The target is a head decoration protein from Vibrio. Its site is made mostly of loops, where acidic side chains lie among hydrophobic ones and exposed backbone, with a charged stretch of helix alongside.

Target sequence: MPEVFNQPGRVSAHLISEMKGVSKDNIVLTGGNFVSGEVLGLSADGTKYVKLDLDDAALFGAEAKAVLFGDVDATAADKNGLAHTRVCAVRADKLVWPDGITDPRKAEFIAELVALNVIPR

The binder is a nanobody that starts as: QVQLQESGGGLVQAGGSLRLSCAASGRTDSLKNMAWFRQTPGKEREFVAAISLSGGKTLYADSVKGRLTISRGNAKNTVSLQMNVLKPDDTAVYYCAARERPRIDDWDYWGQGTQVTVSS

Predicted complex (target, then binder):
């Protein structure tokens, strides 16, 4: 089994396994207060991570691209963070979703995470 | 299958205006977004503007804000790009694109392009 963070509490509550040194990237977050386990989209130019946008009229941020590791408050300014972007397994019931998301929409985003080899179980 | 047809390109003097149009035909019911890109020789294709077909939200590249306006056309699944105060740097082939999902760098359909040339 790959190395798992052994800190008790919320920071790793979603993590089951990972390929250490490969599964996470340093990222830039913008546009809100983010919590560990949150499913993230990308900004229009692909350089920053943002809240998932559920609006049918969305132009960006509407594709699941990572799962955040750790809490990051980027409300006032962009902040650095760490995210699972590939090759790990996470608990599906510990992922954090936008308010009002439906089960069919979750399934679509989960399929996008699976395509990155971020496997919710 | 979706086909995109651009029109309205041509030669214009600096400071002038030009209006591009793009019409989508075929199986268009699932399209969500349309956009304009442009490309100059030797450079990668550059995003210009995008619009959501259902809600009318727009997004512009910083280099074109205030001068270029994307809008939905009168006909269904038609978009236009109103180009004002044109500069020689706006010279490029302009491509229409469309997609079924707002995925980053993942545009499903592309037109053949229309040349815009801005003379000084």
């Amino acid at each position: 089994m790959p190395e798992v963070f052994n800190q008790p509490g919320r920071v790793s509550a979603h993590l089951i396994s990972e390929m250490k040194g490969v599964s996470k990237d340093n990222i830039v977050l913008t546009g809100g207060n983010f919590v560990s386990g949150e499913v993230l989209g990308l900004s229009a130019d692909g350089t920053k991570y943002v809240k998932l946008d559920l609006d049918d009229a969305a132009l960006f941020g509407a594709e699941a691209k990572a799962v955040l590791f750790g809490d990051v408050d980027a409300t006032a300014a962009d902040k650095n963070g760490l995210a699972h972007t590939r090759v790990c397994a996470v608990r599906a019931d510990k992922l954090v979703w936008p308010d009002g998301i439906t089960d069919p929409r979750k399934a679509e985003f989960i399929a996008e995470l699976v395509a990155l080899n971020v496997i919710p179980r | 299958q979706v086909q995109l047809q651009e029109s309205g390109g041509g030669l214009v003097q600096a400071g002038g205006s030009l209006r591009l149009s793009c019409a989508a035909s075929g199986r268009t019911d699932s399209l969500k977004n349309m956009a304009w890109f442009r490309q100059t020789p030797g450079k990668e294709r550059e995003f210009v503007a995008a619009i959501s077909l259902s809600g009318g939200k727009t997004l512009y590249a910083d280099s074109v804000k205030g001068r270029l306006t994307i809008s939905r056309g009168n006909a269904k699944n038609t978009v236009s790009l109103q180009m004002n105060v044109l500069k020689p740097d706006d010279t490029a082939v302009y491509y229409c694109a469309a997609r079924e999902r707002p995925r980053i760098d993942d545009w499903d359909y592309w037109g053949q392009g229309t040349q815009v040339t801005v003379s000084s």

Numbering runs sequentially along each chain, without an antibody scheme. Every structure here, like every gain or loss in binding, is a computational estimate rather than a measurement.

At the start, all three CDRs meet the target loop running from D55 to E63, and CDR3 also reaches target A44 to G46 and the helix residue E112. Each variant is made from the best design so far, the reference, and compared with it.

The first variant carries K32N, S52T, S54T and R99M. Binder K32 forms a salt bridge with target D56, S52 and R99 hydrogen bond to the target backbone at A57 and L59 respectively, and S54 grazes the same loop. The predicted effect is strongly unfavorable. The binder cannot be placed reliably, perhaps partly because methionine cannot supply the arginine's hydrogen bond.

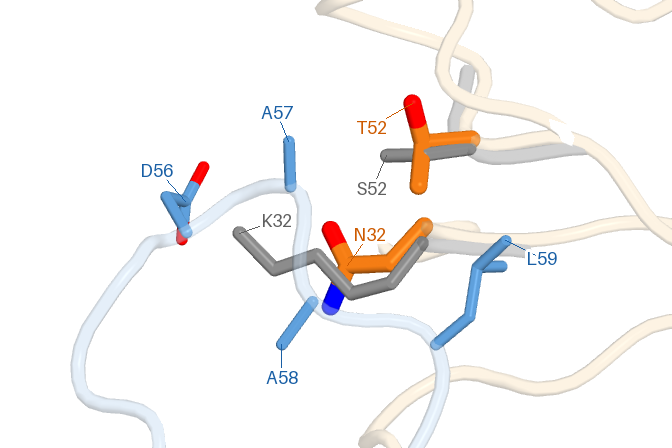
S52T and K32N are overlaid on the reference pose near target D56 to L59, with old side chains gray, new ones orange and target residues blue. Throughout, dashed lines are the polar contacts of just the one model drawn; some don't hold up in repeat predictions, and the text doesn't count them.

Next come K32A, S54Q, T58L and R101K. Binder K32 pairs with target D56, S54 and T58 only brush the target, and R101 has no steady partner. This variant is predicted to bind more weakly than the reference. Its position is uncertain, and although the salt bridge is the obvious loss, no single mutation can be blamed.

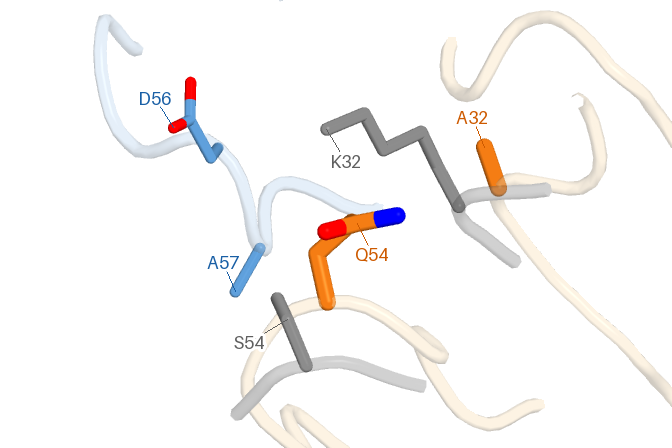
S54Q and K32A are shown beside target D56 and A57.

A50S, K57S, L59F and R103P alter two marginal binder contacts, A50 and L59, along with K57, which pairs with target D55, and R103, which pairs with target E63 and E112. The computed hold on the target is far looser. No dependable arrangement emerges. Removing positive charges from an acidic site is a plausible cause, and proline may also distort CDR3.

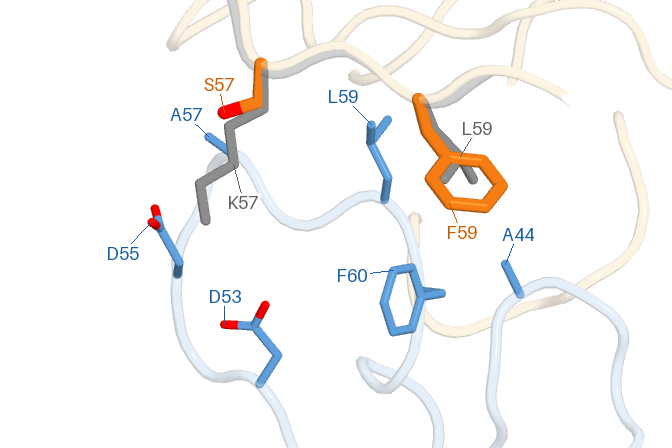
Binder L59F and K57S are overlaid near target A44, D55, A57, L59 and F60.

Another variant combines S52W, L59Y, P102Y and I104N. Binder S52 and P102 both lie against target L59, I104 rests on target A44 to G46, and the binder's own L59 makes only glancing contact. The prediction is very unfavorable, with no settled binding geometry. Large rings at 52 and 102 may crowd the target loop.

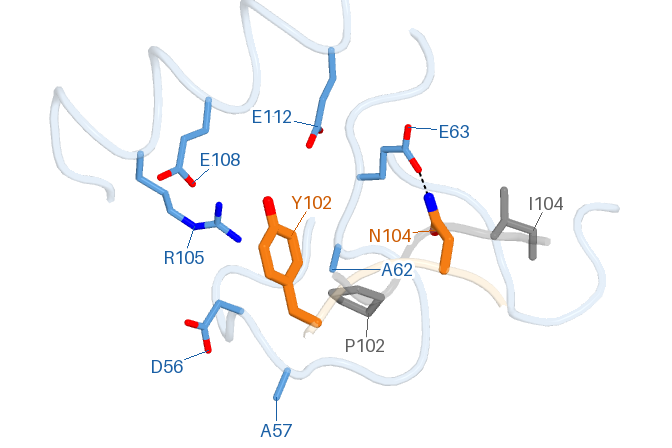
P102Y and I104N are shown with target D56, A62, E63 and nearby helix residues.

A50W, K57W, T58W and I104W put tryptophan at four binder positions. A50 and T58 skim target L59, K57 pairs with target D55, and I104 covers target A44 to G46. Binding is expected to be much weaker than the reference's. The complex is poorly defined, possibly because the interface cannot take so much bulk.

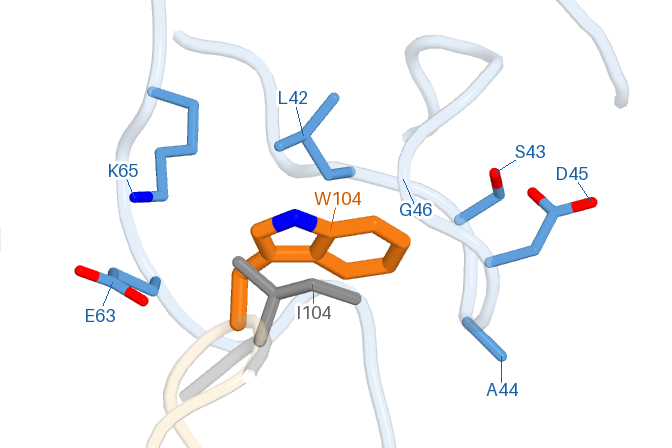
I104W is overlaid beside target L42 to G46, E63 and K65.

N33L, S54D, P102F and R103Y come together. Binder N33 hydrogen bonds to the backbone of target A58, S54 lies near target D56, P102 contacts target L59 and A62, and R103 pairs with the target glutamates. The modelled hold is much looser, and the placement is unreliable. I suspect the loss of polar partners, compounded by a new negative charge near an acidic loop.

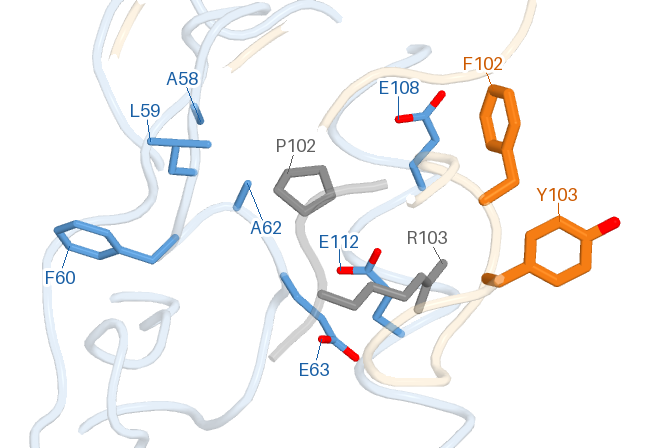
R103Y and P102F are overlaid near target L59, A62, E63 and E112.

Now take S52Q, P102S, I104Y and D106I. Binder S52 bonds to the backbone of target A57, P102 leans on target L59 and A62, I104 lies on target A44 to G46, and D106 has no steady contact. The predicted effect is favorable, and this variant becomes the reference.

Binder Q52 keeps the serine's contacts. S102 makes a backbone-to-backbone hydrogen bond with target D56 and also bonds to the backbone of target A58. Y104 spreads over target L42, D45, G46 and K65, with a backbone hydrogen bond to target E63. Elsewhere, binder K32 and N33 engage target A57, and R101 approaches the target helix near R105, a like charge. Binder K57 lets go of target D55 and A57, and R103 loses its salt bridge to target E112. The new hydrogen bonds and aromatic packing probably outweigh those losses, though the credit cannot be divided among the mutations.

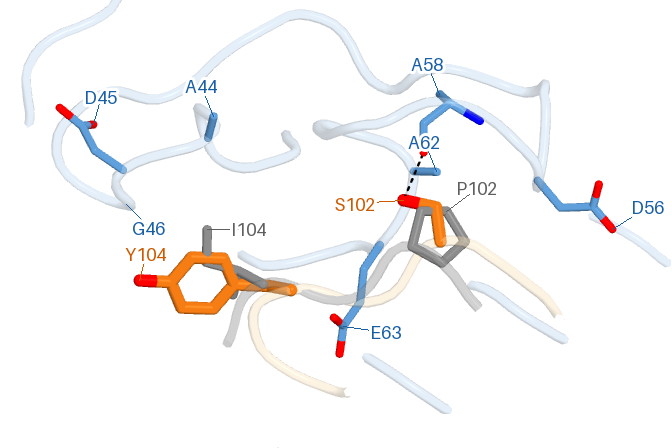
I104Y and P102S are shown with target A44 to G46, D56, A58 and E63.

I51V and L59P both fall in CDR2, where I51 grazes target L59 and binder L59 now rests against target A44 and L59. This variant is computed to bind far more weakly than the reference. No trustworthy complex results. Proline, which lacks a backbone NH, may disrupt the strand that supports CDR2.

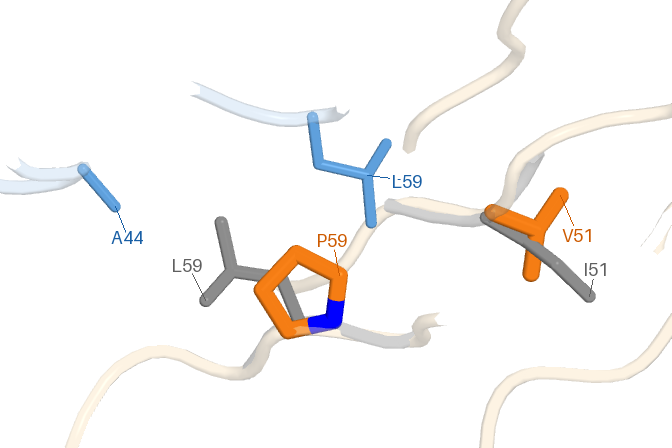
Binder L59P and I51V are overlaid near target A44 and L59.

A50W is paired with R101H. Binder A50 sits at the edge of target L59, while R101 forms salt bridges with target E108 and E112 despite the nearby target R105. The predicted grip is far looser, with no clear docking position. Histidine is shorter and mostly neutral, so it probably cannot keep those bridges, and tryptophan may not fit at 50.

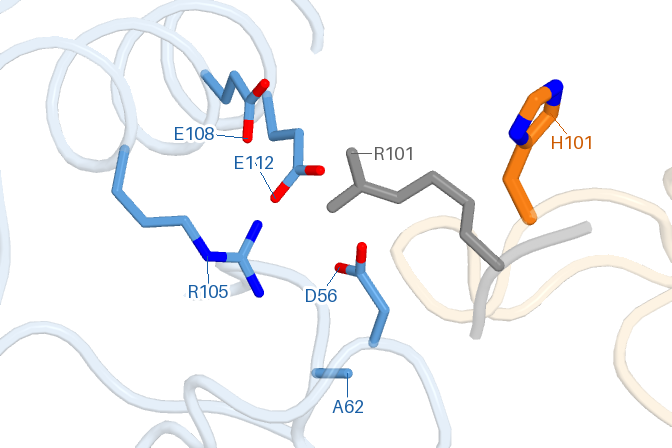
R101H is shown with target D56, A62, R105, E108 and E112.

K57Y and S102Y replace a binder lysine that now only brushes target L59 and the serine bonded to the target backbone at D56 and A58. The computed effect is strongly unfavorable. The new contacts cannot be read reliably, but a ring at 102 could prevent the close approach that backbone bonding needs.

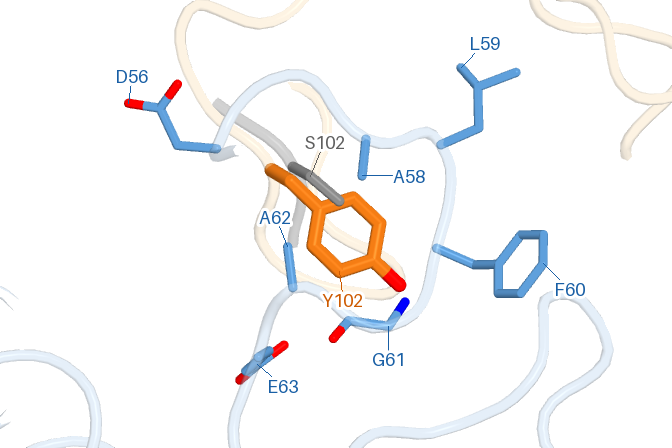
S102Y is overlaid beside target D56 and A58 to E63.

I51Y and G55K change binder I51, which lightly touches target L59, and G55, which has no steady contact. This variant is predicted to bind more strongly than the reference and replaces it. Y51 remains marginal, while binder K55 forms a salt bridge with target D55. That charge pair is the likelier explanation, although the two mutations are not tested apart.

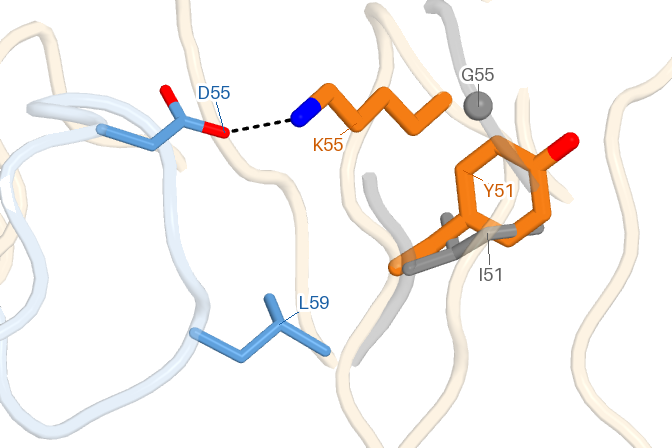
I51Y and G55K are shown with target D55 and L59.

N33V and Q52V affect binder residues that both bond to the backbone of target A57 and lie against target L59, with Q52 now also bonding to target D55. The expected hold is much looser, and the binder finds no well-defined position. Valine's side chain cannot hydrogen bond, which suggests that hydrophobic contact alone is insufficient here.

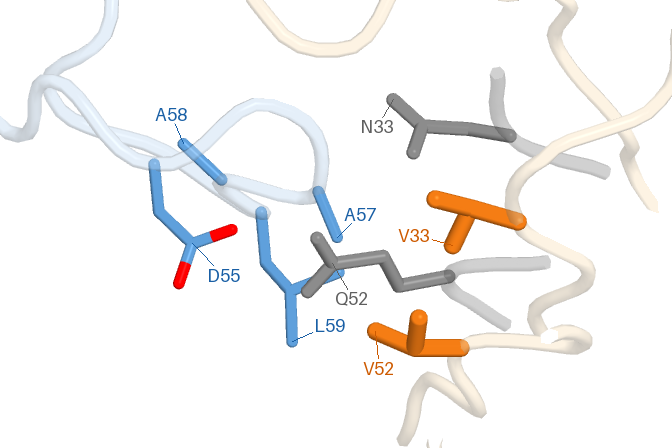
Q52V and N33V are shown with target D55 and A57 to L59.

In N33Y with S54G, the same binder asparagine is replaced, along with a serine that just reaches target A57. The prediction is very unfavorable. The geometry is uncertain, but tyrosine may be too large to reproduce the asparagine's bond, and glycine may make CDR2 more flexible.

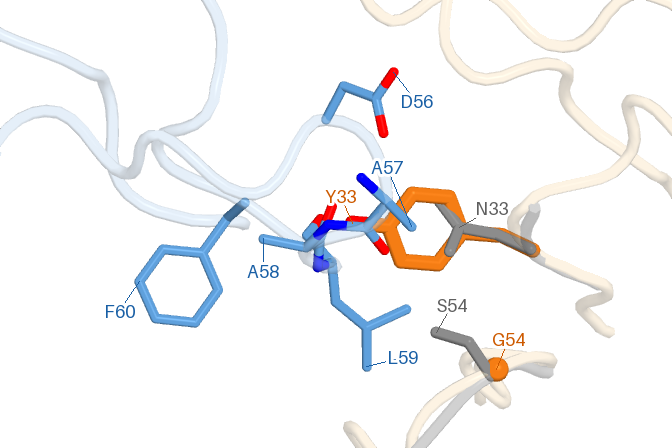
N33Y and S54G are overlaid beside target D56 to F60.

K32Y, L59Y, S102K and R103H span all three CDRs. Binder K32 contacts target A57, binder L59 contacts target A44, S102 bonds to the target backbone, and R103 pairs with target E63. Modelled binding is far weaker than the reference's.

The binder shifts. Its Y32 stays on target A57, Y59 covers target S43 to D45 and F60, and K102 pairs with target D56, while binder F47 and D62 pick up target A44 and K48. However, the backbone bonds at 102 vanish, H103 hardly reaches target E63, R101 loses target E112, and Y104 leaves target L42. Binder D105 also comes close to the like-charged target E63. The added contacts apparently cannot compensate for a disturbed CDR3.

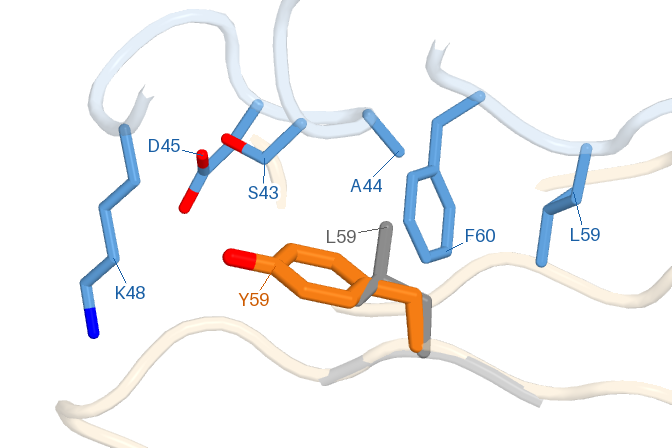
Binder L59Y is shown near target S43 to D45, K48 and F60, with the old binder laid onto the new pose.

Y51F and S102G each remove a hydroxyl from the binder. Y51 only grazes target L59, whereas S102 bonds to target D56 and A58. The predicted hold is looser. F51 stays marginal, and G102 keeps the backbone bond to target D56 but loses the bond to A58. That loss, perhaps with glycine's flexibility, is the likelier cause.

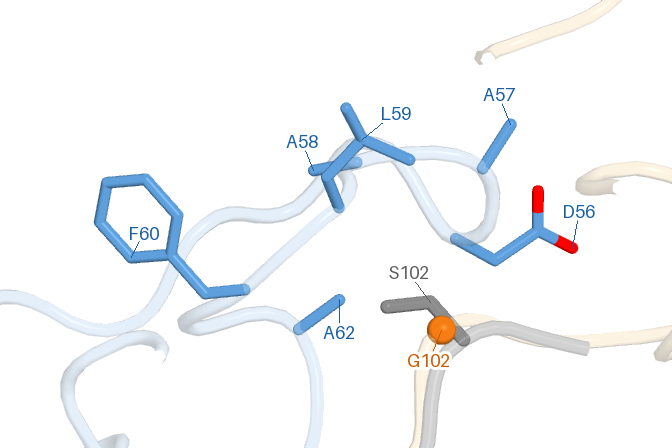
S102G is shown with target D56 to F60 and A62.

L59F and Y104W enlarge binder L59, which rests on target A44, and Y104, which covers target L42, D45 and G46. The computed effect is strongly unfavorable, leaving no credible placement. The larger rings may not fit around this target loop, though either mutation could be responsible.

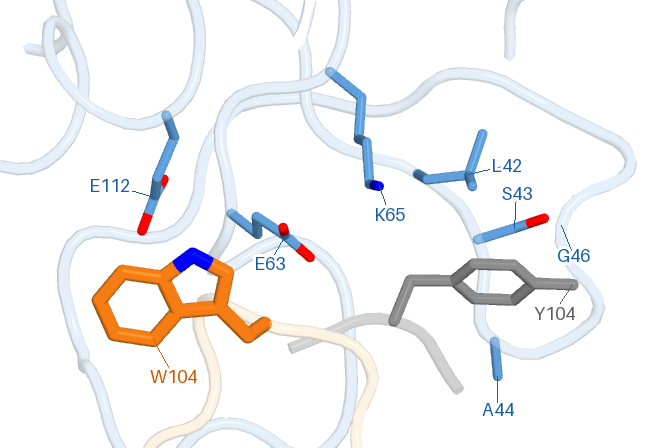
Y104W is overlaid near target L42 to A44, G46, E63 and K65.

The best design overall carries I51Y, S52Q, G55K, P102S, I104Y and D106I. It is predicted to bind far better than the start, with moderate confidence in the modelled interface.

Final sequence: QVQLQESGGGLVQAGGSLRLSCAASGRTDSLKNMAWFRQTPGKEREFVAAYQLSKGKTLYADSVKGRLTISRGNAKNTVSLQMNVLKPDDTAVYYCAARERSRYDIWDYWGQGTQVTVSS

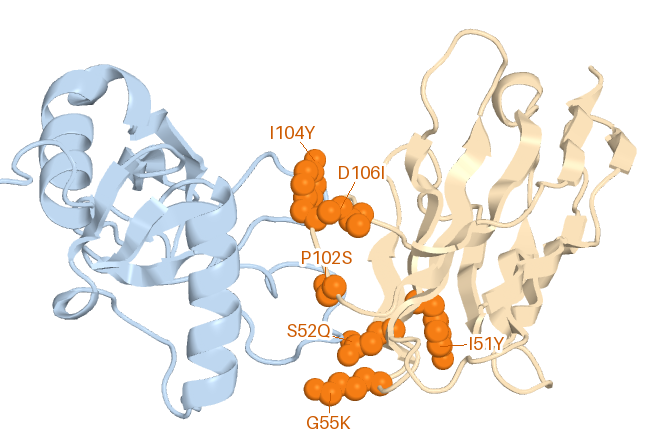
The whole final complex shows the target in pale blue and the binder in pale orange, with side chains that differ from the start as orange spheres.

The predictions favor a binder that hydrogen bonds to the exposed target backbone from D56 to L59, using polar side chains at N33, Q52 and R99 and a small one at S102. Around these they favor positive charges, with binder K55, R103 and R101 facing target D55, E63 and E112 respectively. Packing comes from binder Y104 on target L42, D45 and G46, binder L59 on target A44, and the small A50 on target L59. Binder Y51 and I106 are carried along without a clear interface role.

Because every variant combines mutations, what to avoid remains an inference. The predictions disfavor aromatic residues at binder positions 33, 50, 52 and 102, tryptophan at 104, proline or aromatics at 59, and losing the CDR3 arginines. Above all, they argue against trading hydrogen bonds to the target backbone for hydrophobic bulk.